A lone glutamate sits among lysines and arginines at this site on phosphoglycerate mutase from Corynebacterium, an enzyme of glycolysis. The site also includes a β-strand and a helix bearing nonpolar side chains.

Target sequence: MVHANVYLVRHGETPTTGKVLPGRAPGLHLSARGREQAKEVAAQFSDVHAVYCSPLERTRETAAPLCEKFGLEPVLCDGILEADFGSWTGASLQELSALPEWKVVQQRPSEFRFPGGESFAEMQARVVGALEEIVRRHPGETVVCFSHADPIKAALTHYAGKPLDEFQRAKAAPGSVTRVQL

Starting minibinder: MIEITQTVEYRSPRDPDPDRLRTATVTVRYERDGDRMKPVEKSAVDEDGNTDKSVRIDDDGNVTGNDFNLQ

This is the structural model for those sequences.
Amino acid sequence: MVHANVYLVRHGETPTTGKVLPGRAPGLHLSARGREQAKEVAAQFSDVHAVYCSPLERTRETAAPLCEKFGLEPVLCDGILEADFGSWTGASLQELSALPEWKVVQQRPSEFRFPGGESFAEMQARVVGALEEIVRRHPGETVVCFSHADPIKAALTHYAGKPLDEFQRAKAAPGSVTRVQL
Amino acid sequence: MIEITQTVEYRSPRDPDPDRLRTATVTVRYERDGDRMKPVEKSAVDEDGNTDKSVRIDDDGNVTGNDFNLQ
Repeated sequence: MVHANVYLVRHGETPTTGKVLPGRAPGLHLSARGREQAKEVAAQFSDVHAVYCSPLERTRETAAPLCEKFGLEPVLCDGILEADFGSWTGASLQELSALPEWKVVQQRPSEFRFPGGESFAEMQARVVGALEEIVRRHPGETVVCFSHADPIKAALTHYAGKPLDEFQRAKAAPGSVTRVQL
Repeated sequence: MIEITQTVEYRSPRDPDPDRLRTATVTVRYERDGDRMKPVEKSAVDEDGNTDKSVRIDDDGNVTGNDFNLQ
């Protein structure tokens, strides 16, 4: 029996970390600390067979030092994109936290859909499906996937066998590395 | 059986610098229990390889305590 080692890396810090839901909007780049975190991530690996990366600038920038270290090209993967926040894209977290809907996001994410975007359930299914496909392609190999907080939290919740409503208990700090051995 | 290892950031009440973010490595091993997964082993060690009580893992495998990182 051959286990796959899948590493999930949240992109490094950006200027809007903790302030805005940037979603899939283009043009958001790593801060100086985010670039340091990208180098710190690369230093943690001594053997990497493949890199998958959400196509957004911040995830590609976080992946770059590791890809350079191992001479790899990242495989762009829409399946591990940030959640589609719909009309909430670009909104201030301070303003969103005042909305009644924010309570649902925090307490009952299984019942929530971003207006004009994805539901948490749809996002989780998308991310898990992509990770399962990646695992099938890399038996016995080390694969690093650069993604975002919500996708990584959704994967953690799924693989730990927890109901989606426990989503907000999962953690994924900027530049964090999560290994899931499947 | 599934094993999940994750780096997490936390603040230690034992650190003389209250603003210093420390890193811990958290590992939880899950085994199947019917339709669900059940944690059967858990550990948290800090960046020096020591256990720091500020990082805790509950009976469901969730990291608890102060978490200063935003999503």

Every structure here is computed, and every statement about binding is inferred from those models rather than measured.

The binder has 71 residues, so any higher number belongs to the target, and all mutations are in the binder. Its first strand initially pairs with the target strand from Val177 to Gln181. Binder Ile4, Tyr30 and Met37 rest against the region from Leu156 to Gly161, while Asp60 and Asn62 reach target Lys162.

## Step 1: positions 3 and 60

Changing glutamate 3 to isoleucine and aspartate 60 to arginine improves predicted binding, and this design becomes the current lead. On the first strand, position 3 gives up a salt bridge to target Arg179 but keeps its backbone hydrogen bond to Gln181 and now packs against that residue. Loop position 60 trades a backbone hydrogen bond to Lys162 for a salt bridge with Glu166, the lone glutamate. Either mutation could account for the gain.

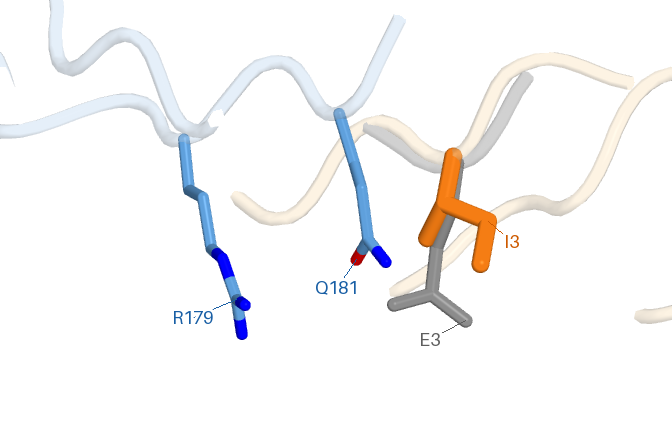
Glutamate 3 to isoleucine beside target Arg179 and Gln181, with the old side chain gray, the new one orange and target residues blue. Throughout, dashed lines are the polar contacts of just the one model drawn; a bond that most other predictions lack is treated as absent in the text.

## Step 2: position 61

With glycine 61 to aspartate, predicted binding is essentially unchanged, and the lead stands. This fifth-strand position goes from grazing target Lys162 to forming a salt bridge with it. However, binder Arg60 loses its bridge to Glu166, Asn62 its hydrogen bond to Lys162, and Met37 its contact with Ala160, so gain and losses may cancel.

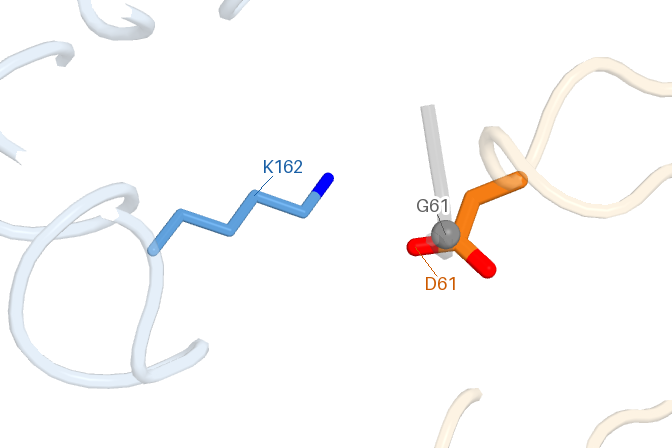
Glycine 61 to aspartate, with target Lys162.

## Step 3: positions 5, 6 and 37

Together, threonine 5 to serine, glutamine 6 to aspartate and methionine 37 to lysine are predicted to be very damaging. Ser5 adds a hydrogen bond to target Arg179. Asp6 still holds Thr178 but loses the bond to the Lys171 backbone, perhaps because it is shorter and has no amide donor. On the third strand, Lys37 keeps Gly161 but leaves Ala160, and binder Ile4 shifts from Leu156 to neighboring residues. No single cause is isolated.

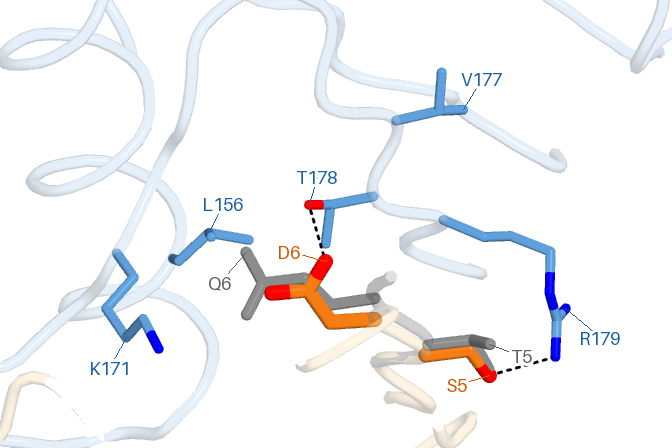
Glutamine 6 to aspartate and threonine 5 to serine, near target Lys171, Thr178 and Arg179.

## Step 4: positions 3 and 60

Isoleucine 3 to glutamine with arginine 60 to glutamate is inferior to the current lead by the score. Gln3 replaces packing against target Gln181 with a hydrogen bond. Glu60 puts a negative charge beside Glu166, where arginine makes a salt bridge. Repulsion is a plausible cause, though the lost packing may contribute.

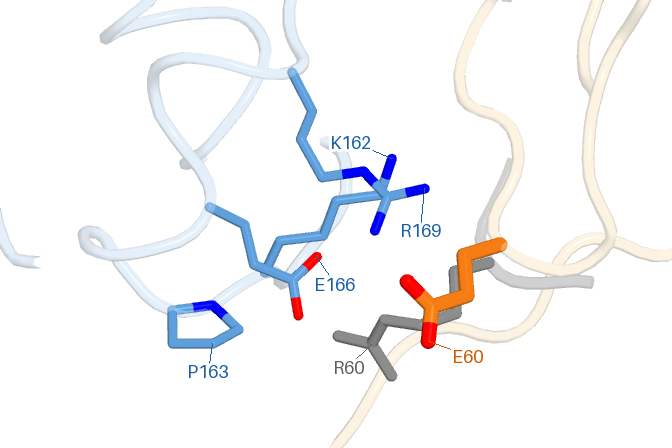
Arginine 60 to glutamate, among target Lys162, Glu166 and Arg169.

## Step 5: position 2

Isoleucine 2 to valine is predicted to be advantageous and is carried forward. Both side chains lie against target Tyr159 and Leu182 at the start of the binder's first strand. Valine is one carbon smaller and keeps the β-branching that suits strands, but the contacts do not explain its advantage.

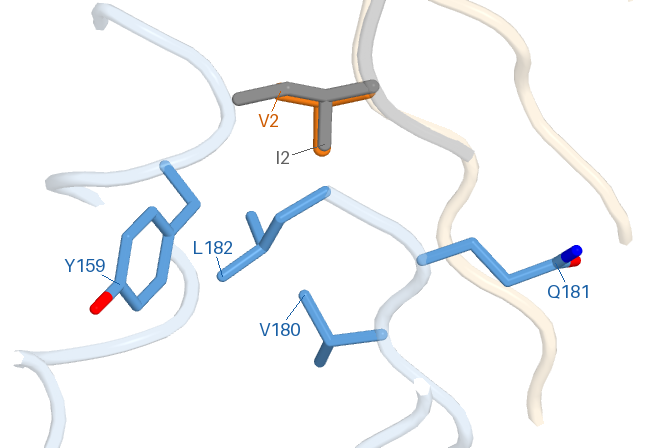
Isoleucine 2 to valine, beside target Tyr159 and Leu182.

## Step 6: position 45

Valine 45 to isoleucine leaves predicted binding about the same and is not kept. Neither side chain makes lasting contact with the target from this third-strand position, so the extra carbon probably has little to act on.

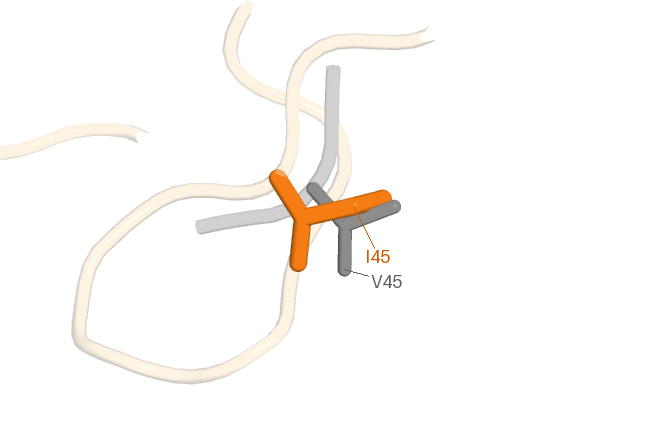
Valine 45 to isoleucine, with no target residue near enough to draw.

## Step 7: positions 4 and 63

Mutating isoleucine 4 to tyrosine and valine 63 to tryptophan sharply reduces predicted binding. In the current lead, Ile4 sits against target Leu156, and Val63, on the fifth strand, just brushes Lys171. The variant cannot be placed reliably, so its contacts are unknown. One or both rings may be too bulky.

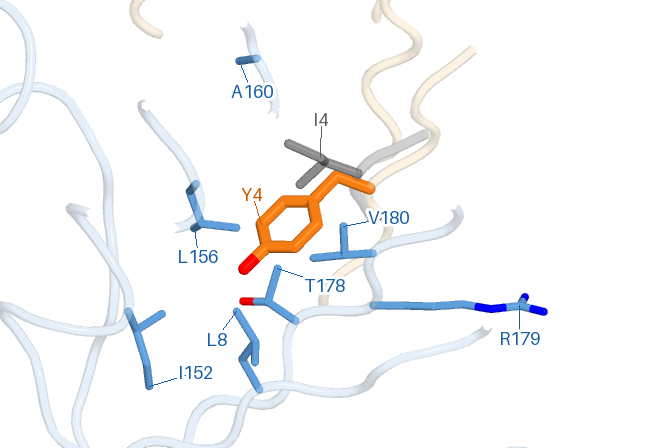
Isoleucine 4 to tyrosine, overlaid on the earlier design's pose, near target Leu156, Ala160 and Val180.

## Step 8: position 62

Asparagine 62 to aspartate is predicted to be tolerated, without displacing the lead. Asn62 hydrogen-bonds to target Lys162 and leans on Arg169, and the similarly shaped aspartate forms salt bridges with both. Its charge also lies near Glu166, which may offset the attraction.

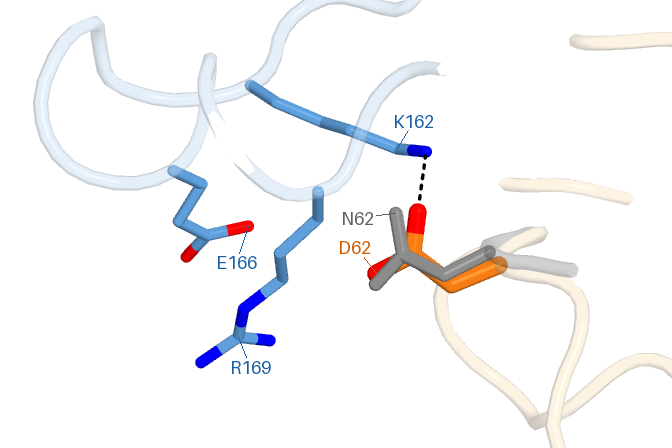
Asparagine 62 to aspartate, with target Lys162, Glu166 and Arg169.

## Step 9: positions 2 and 5

Valine 2 to phenylalanine plus threonine 5 to tryptophan is far inferior by the score. Phe2 extends its packing to target Ala160 and Val180, and Trp5 lies against Arg179 while keeping the backbone bond. Between them, binder Ile3 stops packing against Gln181 and Ile4 leaves Leu156. The large rings seem to gain contacts at their neighbors' expense.

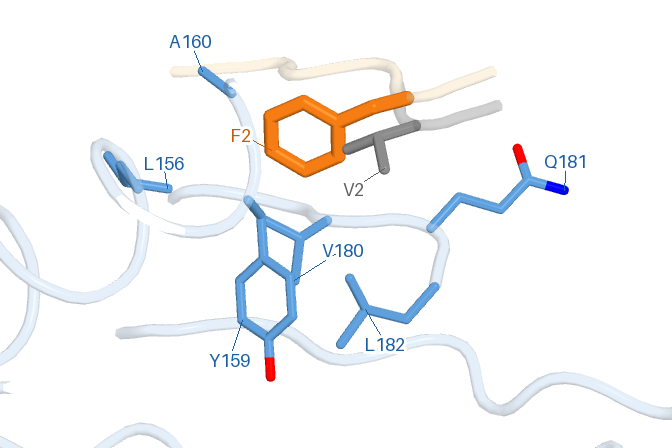
Valine 2 to phenylalanine, near target Tyr159, Ala160, Val180 and Leu182.

## Step 10: position 7

After threonine 7 to arginine, predicted binding is much as before, and the lead is retained. Thr7, on the first strand, only skims target Val177, and arginine finds no stable partner. Little appears to be lost or gained.

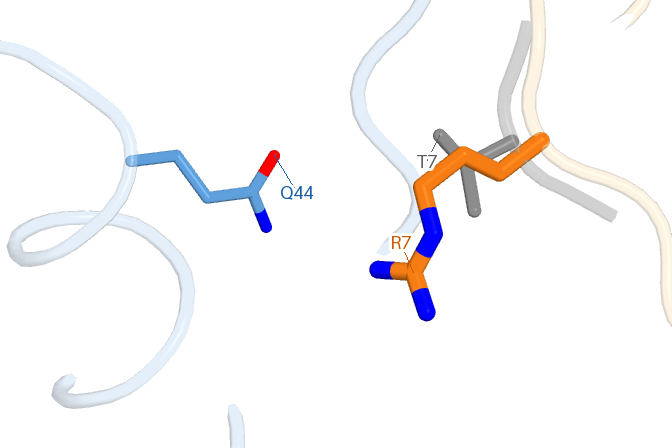
Threonine 7 to arginine, with target Gln44.

## Step 11: positions 58, 60 and 62

Aspartate 58 to threonine, arginine 60 to isoleucine and asparagine 62 to threonine together reduce predicted binding. Position 58 loses only a marginal contact with target Arg169. Nonpolar Ile60 cannot bridge to Glu166, and its backbone bond to Lys162 goes too. Thr62 abandons Lys162 and Arg169 for Ala170, while binder Val2 leaves Tyr159. The loss of polar pairing is a likely cause.

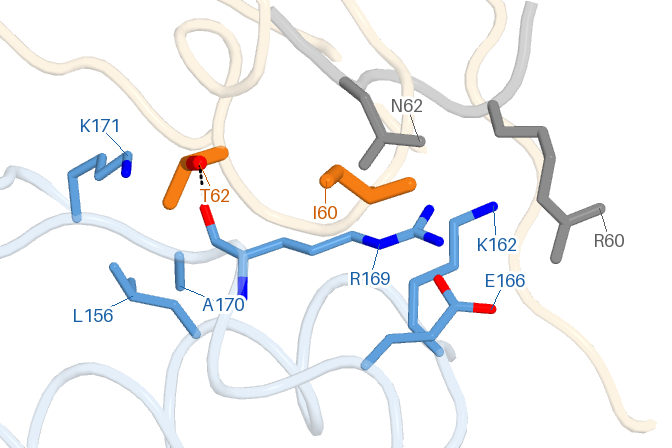
Arginine 60 to isoleucine and asparagine 62 to threonine, with the old binder overlaid on the new pose, near target Lys162, Glu166, Arg169 and Ala170.

## Step 12: position 69

Asparagine 69 to glutamate is level with the current lead by the score and is set aside. This loop position has no persistent target contact in either form, so the added charge apparently goes unused.

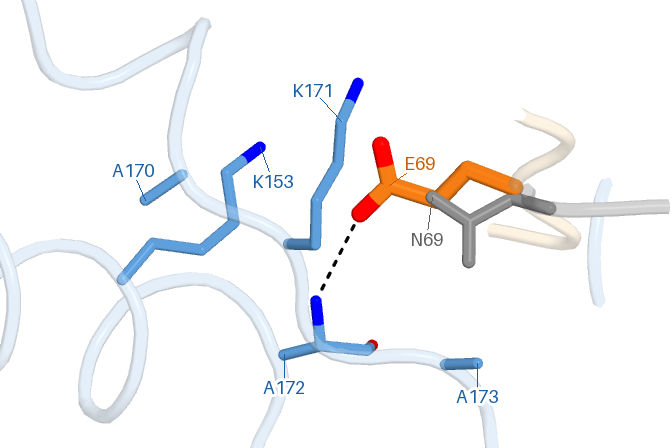
Asparagine 69 to glutamate, with target Lys153 and Lys171.

## Step 13: positions 36 and 69

Arginine 36 to threonine with asparagine 69 to isoleucine is predicted to be tolerated, and the lead stays. Thr36, on the third strand, comes just within reach of target Gly161, while position 69 remains unengaged. Elsewhere, binder Asp58 bridges to Arg169 and Phe68 meets Lys171, without evident benefit.

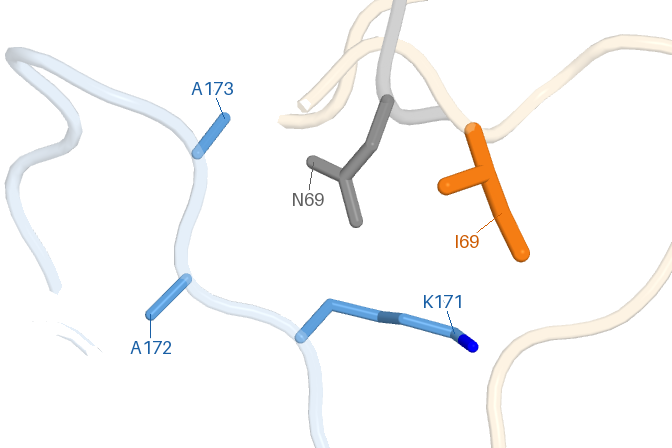
Asparagine 69 to isoleucine, with target Lys171, Ala172 and Ala173.

## Step 14: positions 19, 23 and 70

Aspartate 19 to glutamate, threonine 23 to serine and leucine 70 to asparagine give a design that is superior by the score, and all three enter the current lead. Positions 19, in a loop, and 23, on the second strand, stay off the interface. Unlike leucine, loop residue Asn70 settles against target Lys171. Binder Val8 and Phe68 join it, and the Gln71 backbone gains a hydrogen bond to target Arg10. Lysine offers a long nonpolar stem, so a closer fit around it may explain the gain, though no mutation is isolated.

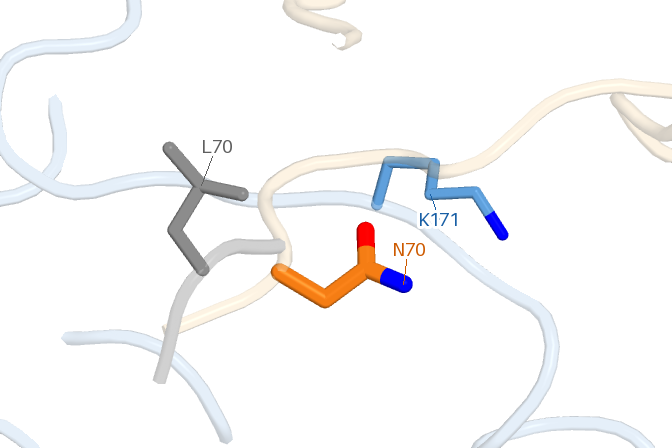
Leucine 70 to asparagine beside target Lys171, with the old binder overlaid on the new pose.

## Step 15: positions 60 and 62

Combining arginine 60 to glutamate with asparagine 62 to leucine is predicted to be damaging. Glu60 gains a salt bridge to target Arg169 but again faces the like charge of Glu166. Leu62 still rests on Arg169, yet its side chain cannot hydrogen-bond to Lys162. Binder Val8 and Phe68 also leave Lys171. These costs seem to outweigh the new bridges to Arg169 from Glu60 and Asp58.

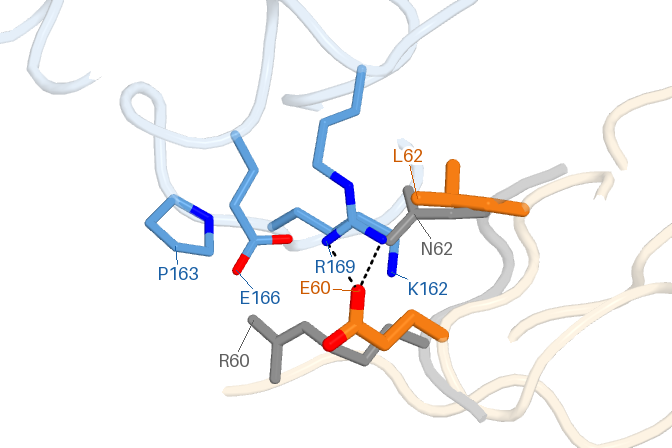
Arginine 60 to glutamate and asparagine 62 to leucine, among target Lys162, Glu166 and Arg169.

## Step 16: positions 4, 9 and 30

With isoleucine 4 to lysine, glutamate 9 to aspartate and tyrosine 30 to aspartate, predicted binding is greatly reduced. In the lead, Ile4 and second-strand Tyr30 cover target Leu156 and Ala160, while Glu9 hardly reaches Ala173. No dependable arrangement emerges for the variant, plausibly because burying charges against nonpolar surface is costly.

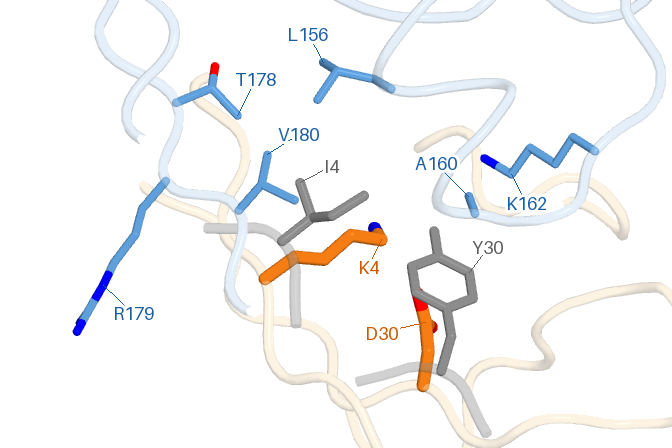
Isoleucine 4 to lysine and tyrosine 30 to aspartate, overlaid on the earlier design's pose, near target Leu156 and Ala160.

## Step 17: positions 2, 8 and 62

Valine 2 to tyrosine, valine 8 to glutamate and asparagine 62 to glutamate are jointly predicted to be severely damaging. The model is too uncertain to show new contacts. Tyrosine may crowd target Tyr159 and Leu182, and Glu8 may disturb the packing against Lys171. Since aspartate is tolerated at 62, negative charge there is unlikely to be the whole explanation.

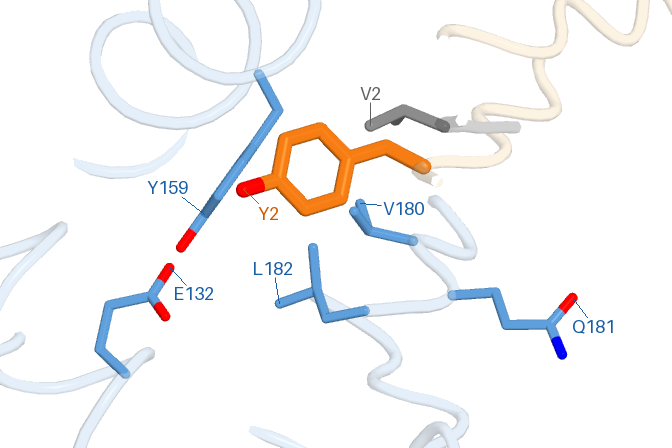
Valine 2 to tyrosine, near target Tyr159 and Leu182.

## The resulting design

The best design combines the mutations of steps 1, 5 and 14. It is far superior to the start by the score, and its interface is confidently predicted.

Final sequence: MVIITQTVEYRSPRDPDPERLRSATVTVRYERDGDRMKPVEKSAVDEDGNTDKSVRIDDRGNVTGNDFNNQ

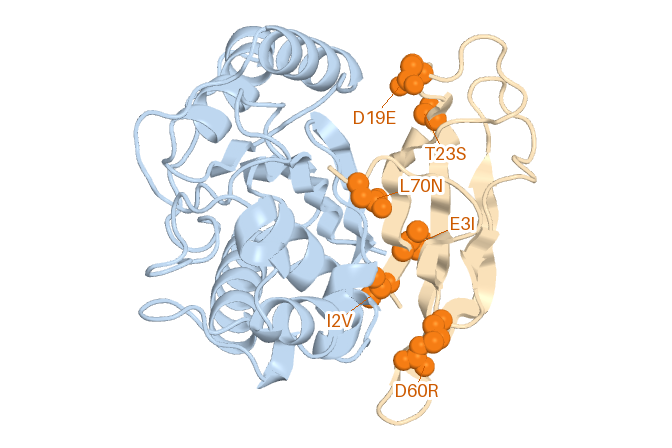
The whole final complex, with the target pale blue, the binder pale orange and side chains that differ from the start as orange spheres.

The predictions favor a binder whose first strand pairs with target Arg179 and Gln181 through the backbones of Ile3 and Thr5, with Gln6 hydrogen-bonding to Thr178 and the Lys171 backbone. Compact aliphatic side chains suit the nonpolar patch: Val2, the only individually isolated gain, against Tyr159 and Leu182, and Ile4 against Leu156. Binder Tyr30 and Met37 cover Ala160.

At the charged patch, the models prefer arginine at 60, facing Glu166, although that position never changes alone. Position 62 accepts asparagine or aspartate beside Lys162 and Arg169, while binder Val8, Phe68 and Asn70 gather around Lys171.

The predictions disfavor designs with large aromatics at 2, 4 or 5, charges at 4, 6, 30 or 37, or an acid at 60, though all these warnings come from combined mutations. An extra salt bridge or a broader contact is no assurance of better predicted binding, particularly when it disturbs the contacts around it.